# A helical minibinder against a DUF2487 protein

The target was a DUF2487 domain-containing protein from Bacillales, possibly just one domain of the full protein.

Target sequence: MKWNPQDVEVYLQSKEYVDTAVIPLLPVAFDSEMGQAAAMSEFITLVTGQLERQFKGRILLLPGFSYLKIVEEENTFTNLLDWETQLKSNGFKHIFYLTSDVFWKPFDDRLSGSLIWIPSIPLETMQESMKISVVESQVKQMINLFTREWHEKE

Starting binder, 88 residues: SEETLRLVEKDRQKFLAFVQYLYRNADEKDDVEGIKQLIEDVKGMAPLTVSERIAAAERALAKFAPGSPAAIHTEMFIRRLKALRRRL

A model of the two together, with the target as the first chain:
């Protein structure tokens, strides 16, 4: 399910069947790091979009968590914890954070959700058919992570 | 327990709304005819006992590819029915 009024209406009718939240973590930077941050954000957006299609209806794909790279790391992390607290209080049993930014790796054990770190692939140098194939391949590798999480915590 | 039976019927209505969502959002990789049949199967469960609903849902589940959206949600529906049956 996506973050739009139509899907949210179905979610509110059937919360028990939509128990998994997916949060794209989207870096924003300027000047010398701007190109890399944009490339990471594009890659994660495409992967999470395809992941929602793979598991349509069990996953609620939330709006991306956008963060400025110059903001103090603990403040950025504390803001994400507020999202996690709200999601848990609203009945999401499974929470996944998707990122290509190594910034998040030290915070993995301080989140109750699952941090999925994916190496960024430079899609901007690829033809459209290759972009689609690469994104689908990444989603295939993640299917077992989601299935295992669902079975282990059921 | 009349309350438990009300919860069983409410859960069927929630599952029906969700299967209708799957039908509206089906793409070329989904079993559209199977999802359409699942809608009719869930509608037909209204007069059935909890055990009969579980049996019908298990027959429906067997028709879907493992790990498909319809399979995942039908498994969730069966699990919820079994939990409610234990309260009867």
């Amino acid at each position: 399910m996506k973050w739009n009024p139509q899907d949210v209406e179905v979610y509110l009718q059937s919360k028990e069947y939509v128990d998994t939240a997916v949060i794209p973590l989207l870096p924003v930077a300027f000047d010398s790091e701007m190109g890399q941050a944009a490339a990471m954000s594009e890659f994660i957006t495409l992967v999470t979009g395809q992941l929602e299609r793979q598991f349509k209806g069990r996953i609620l794909l939330l709006p991306g968590f956008s963060y400025l790279k110059i903001v103090e790391e603990e403040n950025t992390f504390t803001n994400l914890l507020d999202w996690e607290t709200q999601l848990k209080s609203n009945g999401f049993k499974h929470i996944f954070y998707l990122t290509s930014d190594v910034f998040w790796k030290p915070f993995d054990d301080r989140l109750s959700g699952s941090l999925i770190w994916i190496p960024s692939i430079p899609l901007e140098t690829m033809q459209e058919s290759m972009k689609i194939s690469v994104v689908e391949s990444q989603v295939k590798q993640m299917i077992n992570l989601f299935t295992r999480e669902w079975h282990e915590k059921e | 327990s009349e309350e438990t039976l009300r919860l069983v019927e409410k859960d069927r209505q929630k599952f029906l709304a969700f299967v209708q969502y799957l039908y509206r959002n089906a793409d070329e990789k989904d079993d559209v005819e199977g999802i359409k049949q699942l809608i009719e199967d869930v509608k037909g469960m209204a007069p059935l006992t909890v055990s009969e609903r579980i049996a019908a849902a298990e027959r429906a589940l067997a028709k879907f590819a493992p790990g498909s959206p319809a399979a995942i949600h039908t498994e969730m529906f069966i699990r919820r029915l079994k939990a409610l049956r234990r309260r009867l």

The site combined the target's N-terminal region, including E16 and Y17, with a largely basic stretch from R53 to R58. The binder faced it with helix 1, the following loop and helix 4. All structures and outcomes here were computed, and none was tested experimentally. Each variant was built on, and compared with, the best design so far, called the reference.

## Helix 1 and the following loop

With K14M in helix 1 and M76L in helix 4, computed binding went down. Methionine still touched target S14, E16 and Y17, but lost the lysine's salt bridge to E16 and the backbone hydrogen bond to S14. Leucine kept position 76 against target Y17 and R58. Neither mutation could be singled out.

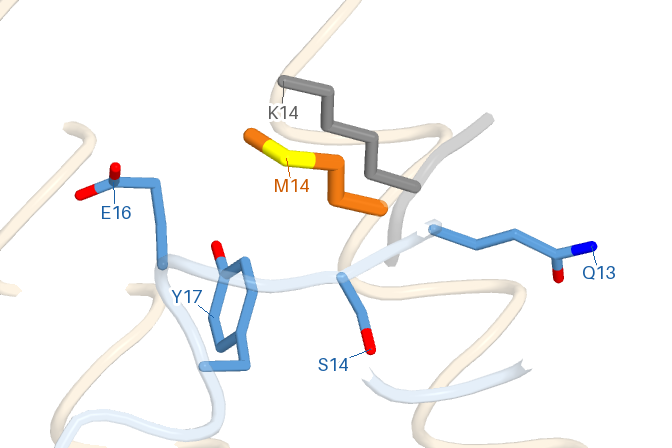
K14M beside target Q13, S14, E16 and Y17, with the old side chain gray, the new one orange and target residues blue. Throughout, dashed lines are the polar contacts of just the one model drawn; some don't hold up in repeat predictions, and the text doesn't count them.

D11T with K29N was expected to reduce affinity sharply. In helix 1, the aspartate had hydrogen-bonded to target Y17, which threonine only grazed. In the loop, neutral asparagine gave up the salt bridge to target E136 and found no lasting partner. Either loss may have mattered.

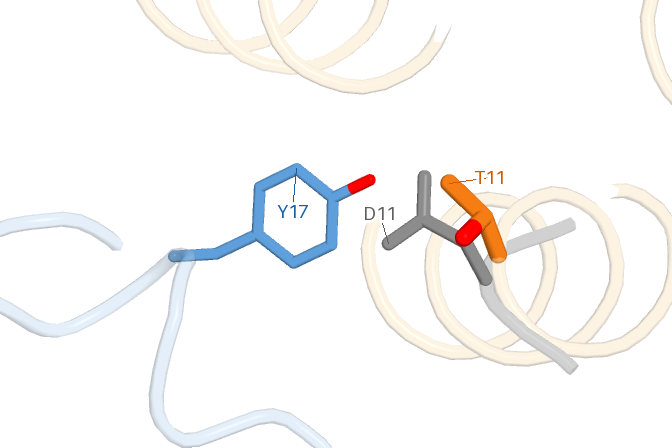
D11T near target Y17.

For N25Y with F77Q, predicted affinity fell steeply, and the binder could not be placed reliably. Binder N25, in helix 1, had made a backbone hydrogen bond with target K56, while F77 in helix 4 had rested against target Y17. Added bulk or lost aromatic packing could have been responsible.

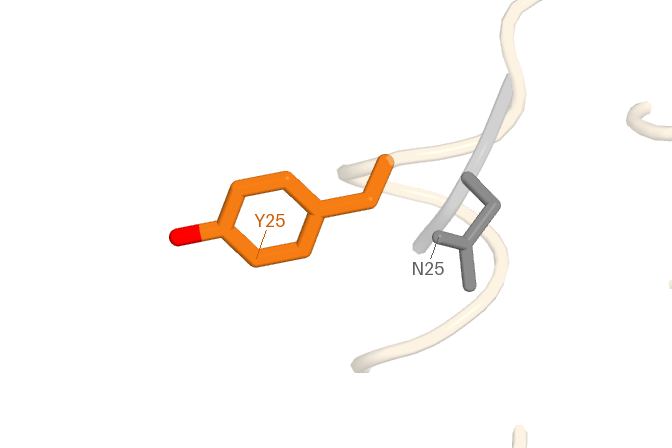
N25Y, overlaid on the earlier design's pose.

K14S left computed binding essentially unchanged. Serine replaced the salt bridge with hydrogen bonds to target E16 and the Q13 backbone, and still touched Y17. A positive charge was apparently dispensable here. The starting design remained the reference.

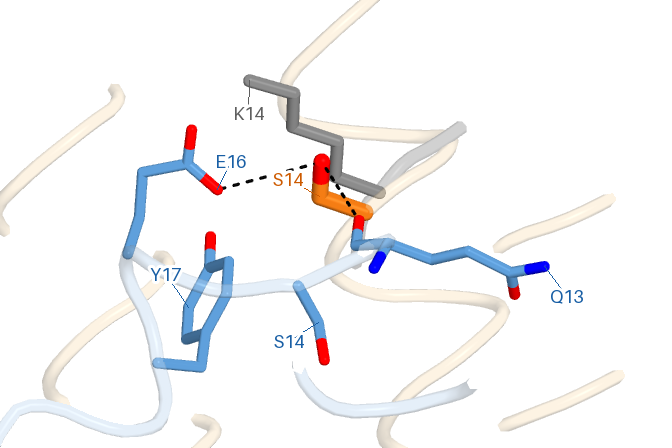
K14S with target Q13, S14, E16 and Y17.

Y21W with D27Y was predicted to destabilize the complex greatly, leaving its arrangement uncertain. The helix 1 tyrosine had contacted target M1, D7 and V10, and the loop aspartate had formed salt bridges with target R53 and K56. Crowding and the loss of a complementary charge were both plausible causes.

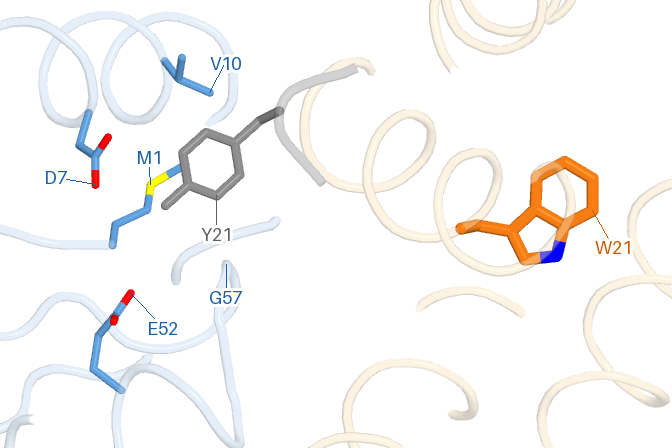
Y21W, overlaid on the earlier design's pose, with target M1, D7, V10, E52 and G57.

## Helix 4 and the contacts around target Y17

P69Q, in helix 4, was expected to be a weaker binder. Proline had lain against target K56, whereas glutamine hydrogen-bonded to the backbone of target R53. Binder K14, F18 and Y21 each lost some packing, suggesting that the new bond came with a less favorable fit.

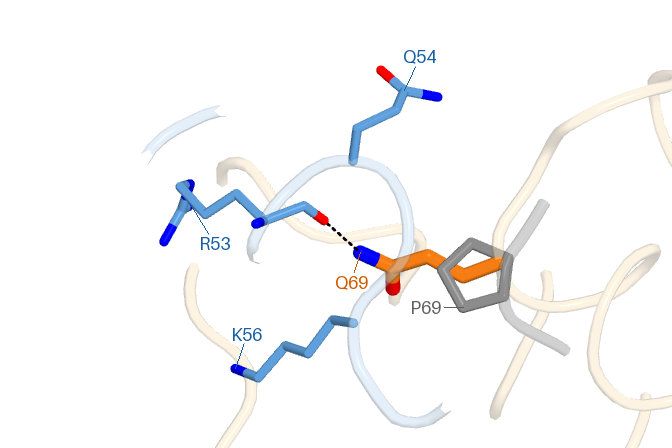
P69Q near target R53, Q54 and K56.

Predicted affinity also fell with R80K, further along helix 4. Arginine had touched both target E16 and Y17. Lysine gained a salt bridge with E16 but left Y17. The flat guanidinium group packs well against aromatic rings, and that contact may have been worth more than the ion pair.

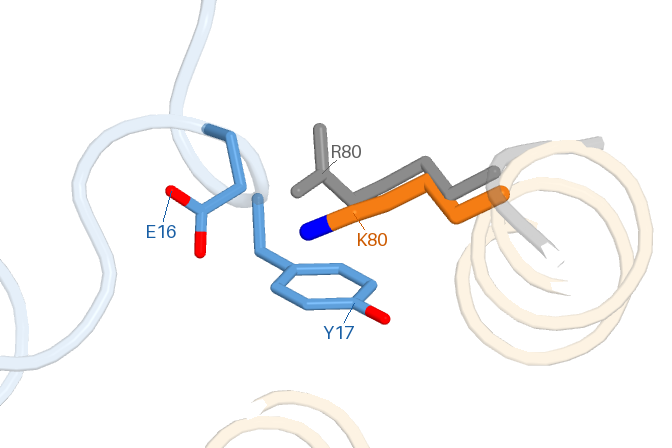
R80K beside target E16 and Y17.

F15I sent computed binding far down, with no dependable model of the complex. This helix 1 phenylalanine had packed against target Y17. Isoleucine is also hydrophobic, but shorter and branched near the backbone, so ring shape or reach probably mattered.

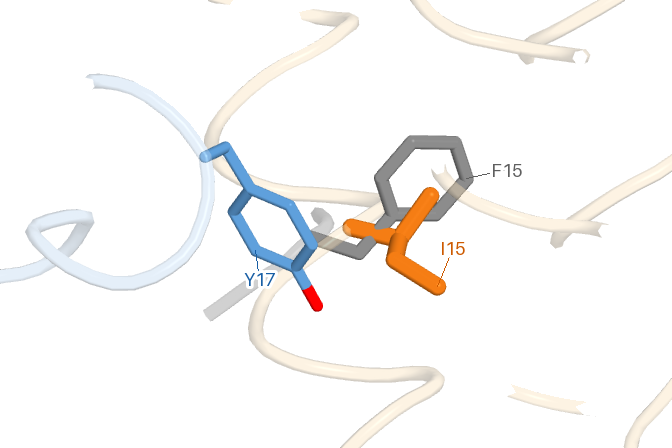
F15I with target Y17.

Two conservative mutations, K14R and D27E, were together expected to reduce affinity. Both kept their salt bridges, to target E16 and to target R53 and K56 respectively. However, the arginine no longer packed against target S14 or Y17, and binder F18 lost target V18. Preserving charge evidently did not preserve the fit.

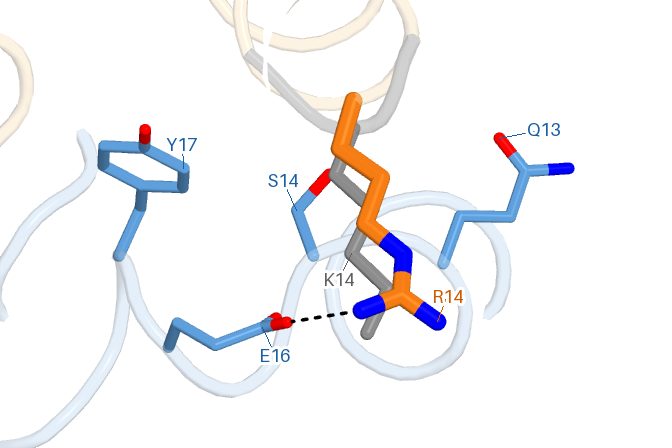
K14R among target Q13, S14, E16 and Y17.

R79Q with R80Q, both in helix 4, was predicted to destabilize the complex. Position 79 lost its salt bridge to target E154, and position 80 only brushed target E16 and Y17. The shorter, neutral glutamines seemed poor substitutes, although their effects were not separated.

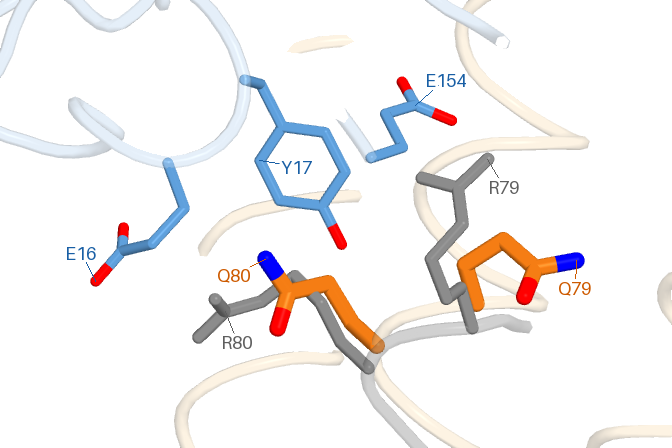
R79Q and R80Q with target E16, Y17 and E154.

## Helix 1 and the loop facing target R53

With Y21S, predicted affinity rose greatly. Serine kept contact with target V10 but gave up M1 and the hydrogen bond to D7. Elsewhere, binder F15 gained a backbone hydrogen bond with target Y17 and binder L22 reached target G57, while binder D11 largely withdrew from Y17. Removing the bulky ring may have let helix 1 settle more comfortably. This variant became the reference.

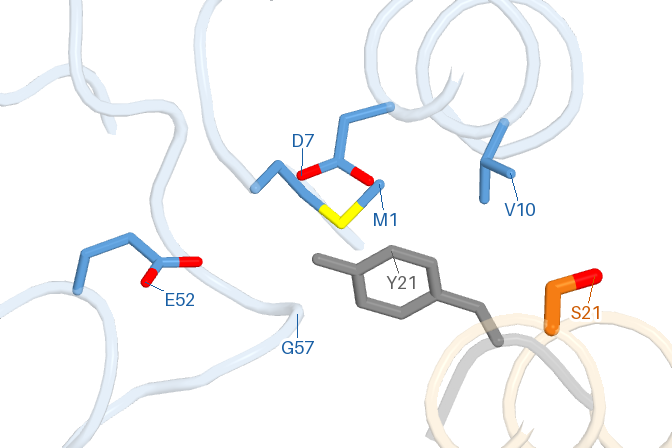
Y21S with target M1, D7, V10, E52 and G57.

D11Q was expected to be a much weaker binder. The aspartate had only skimmed target Y17 in this reference, and the longer glutamine hydrogen-bonded to both E16 and Y17. Meanwhile, binder K14 lost its packing against that tyrosine and F15 lost its backbone hydrogen bond to it. The new bonds may have disturbed more useful ones.

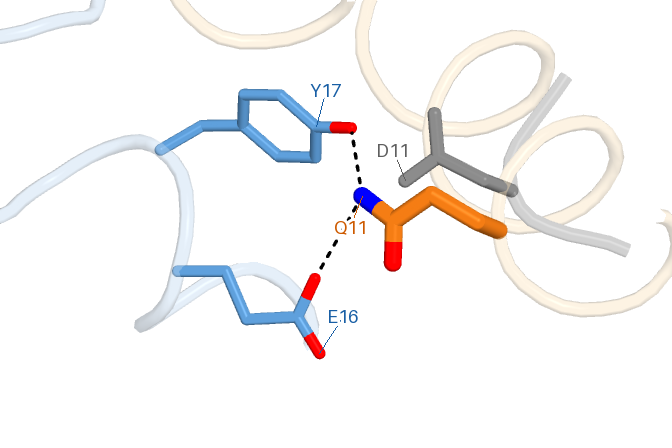
D11Q beside target E16 and Y17.

Computed binding went down with K29E. The loop lysine had sat close to target R53, a like charge, and glutamate turned that pairing into a salt bridge. This would normally look favorable, so the contacts did not explain the result.

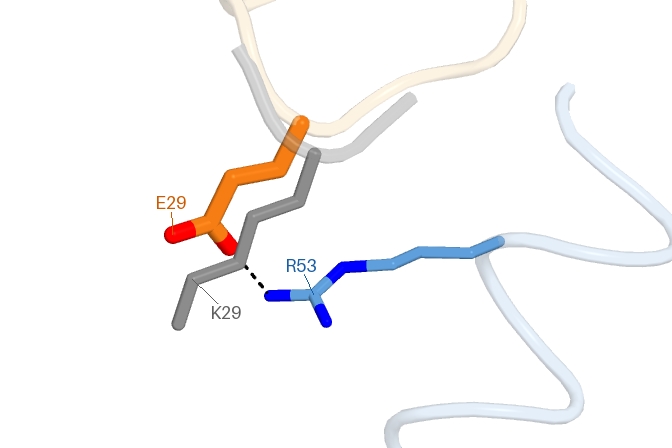
K29E next to target R53.

K29D with H73M was expected to reduce affinity. The short aspartate scarcely reached target R53. In helix 4, histidine had hydrogen-bonded to the backbone of target K56 and touched G57 and R58, of which methionine kept only G57. Given the K29E result, the acid was a suspect, though not a proven one.

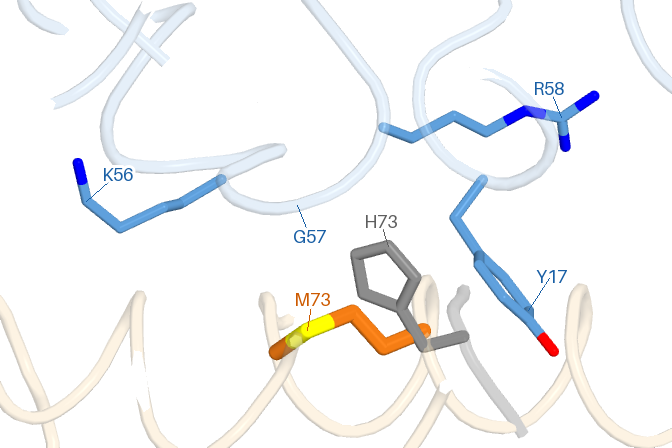
H73M with target Y17, K56, G57 and R58.

## The loop and the packing between helices 1 and 4

D30P with I72V was predicted to destabilize the complex severely. Proline removed the loop's salt bridges from position 30 to target R53 and K56, and may have constrained the backbone. In helix 4, the smaller valine kept target F55 and R58 but fell short of W150. Both changes could have contributed.

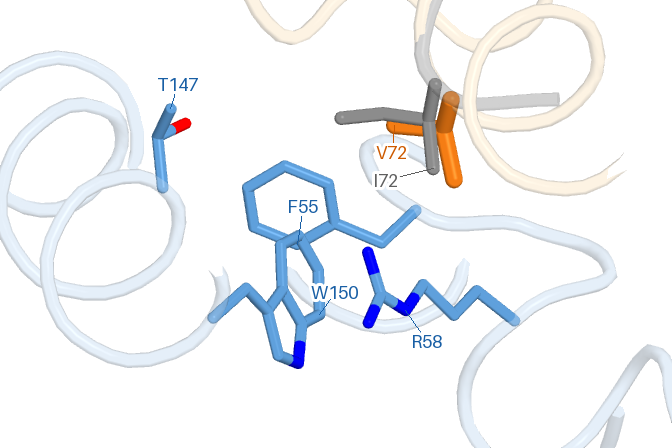
I72V near target F55, R58, T147 and W150.

F18I with H73M was expected to enhance affinity. In helix 1, isoleucine kept target S14 and Y17 while releasing V10, V18 and G57. Methionine lacked the histidine's hydrogen bond, but now packed against target Y17 as well as G57 and R58, and binder D11 regained its hydrogen bond to Y17. The smaller residue at 18 perhaps made room for the flexible methionine, though neither mutation was tried alone. Both were carried into the new reference.

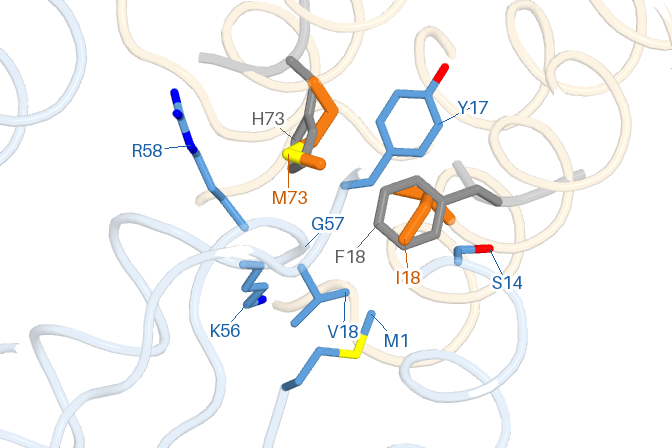
F18I and H73M with target M1, S14, Y17, V18, K56, G57 and R58.

For K29A with R80I, predicted affinity fell sharply. Alanine touched target R53 but lost the salt bridge that lysine made with target E136 in this reference. Isoleucine still contacted target E16 and Y17, without arginine's charge or flat end, and binder K14 lost its contacts with target S14 and Y17. The cost could not be assigned to one mutation.

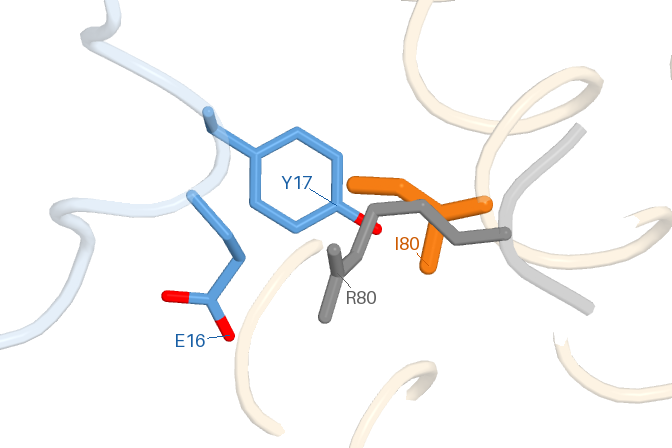
R80I beside target E16 and Y17.

## What this target wants from a binder

The best design carried F18I, Y21S and H73M, and was expected to be a much stronger binder than the start, with a confidently modelled interface.

Final sequence: SEETLRLVEKDRQKFLAIVQSLYRNADEKDDVEGIKQLIEDVKGMAPLTVSERIAAAERALAKFAPGSPAAIMTEMFIRRLKALRRRL

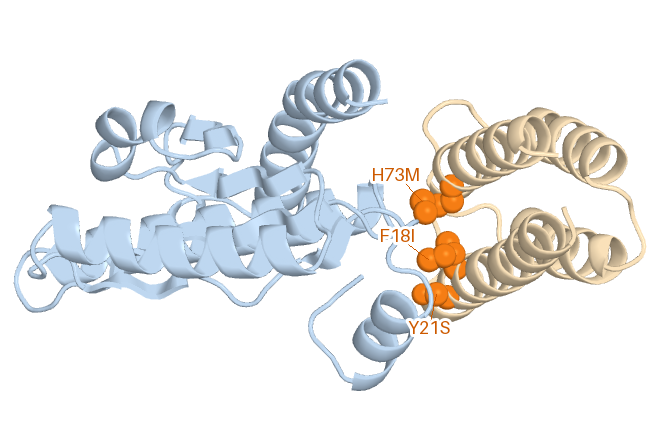
The final complex, with the target pale blue, the binder pale orange and the side chains changed from the start as orange spheres.

The predictions favored surrounding target Y17 with binder D11, K14, F15, I18, M73, M76, F77 and R80. Single mutations supported an aromatic ring at 15, arginine over lysine at 80 and aspartate over glutamine at 11, while position 14 tolerated serine. They also favored small serine at 21 and proline at 69, against target K56. Isoleucine at 18 and methionine at 73 were supported only as a pair.

At the edges, the preferred design set acidic binder D27, E28 and D30 against target R53 and K56, with binder K29 toward target E136 and R79 toward target E154, although most of these pairings were not tested individually. The predictions argued against bulky aromatics at 21, acids at 29, and adding a hydrogen bond or salt bridge at the expense of existing packing.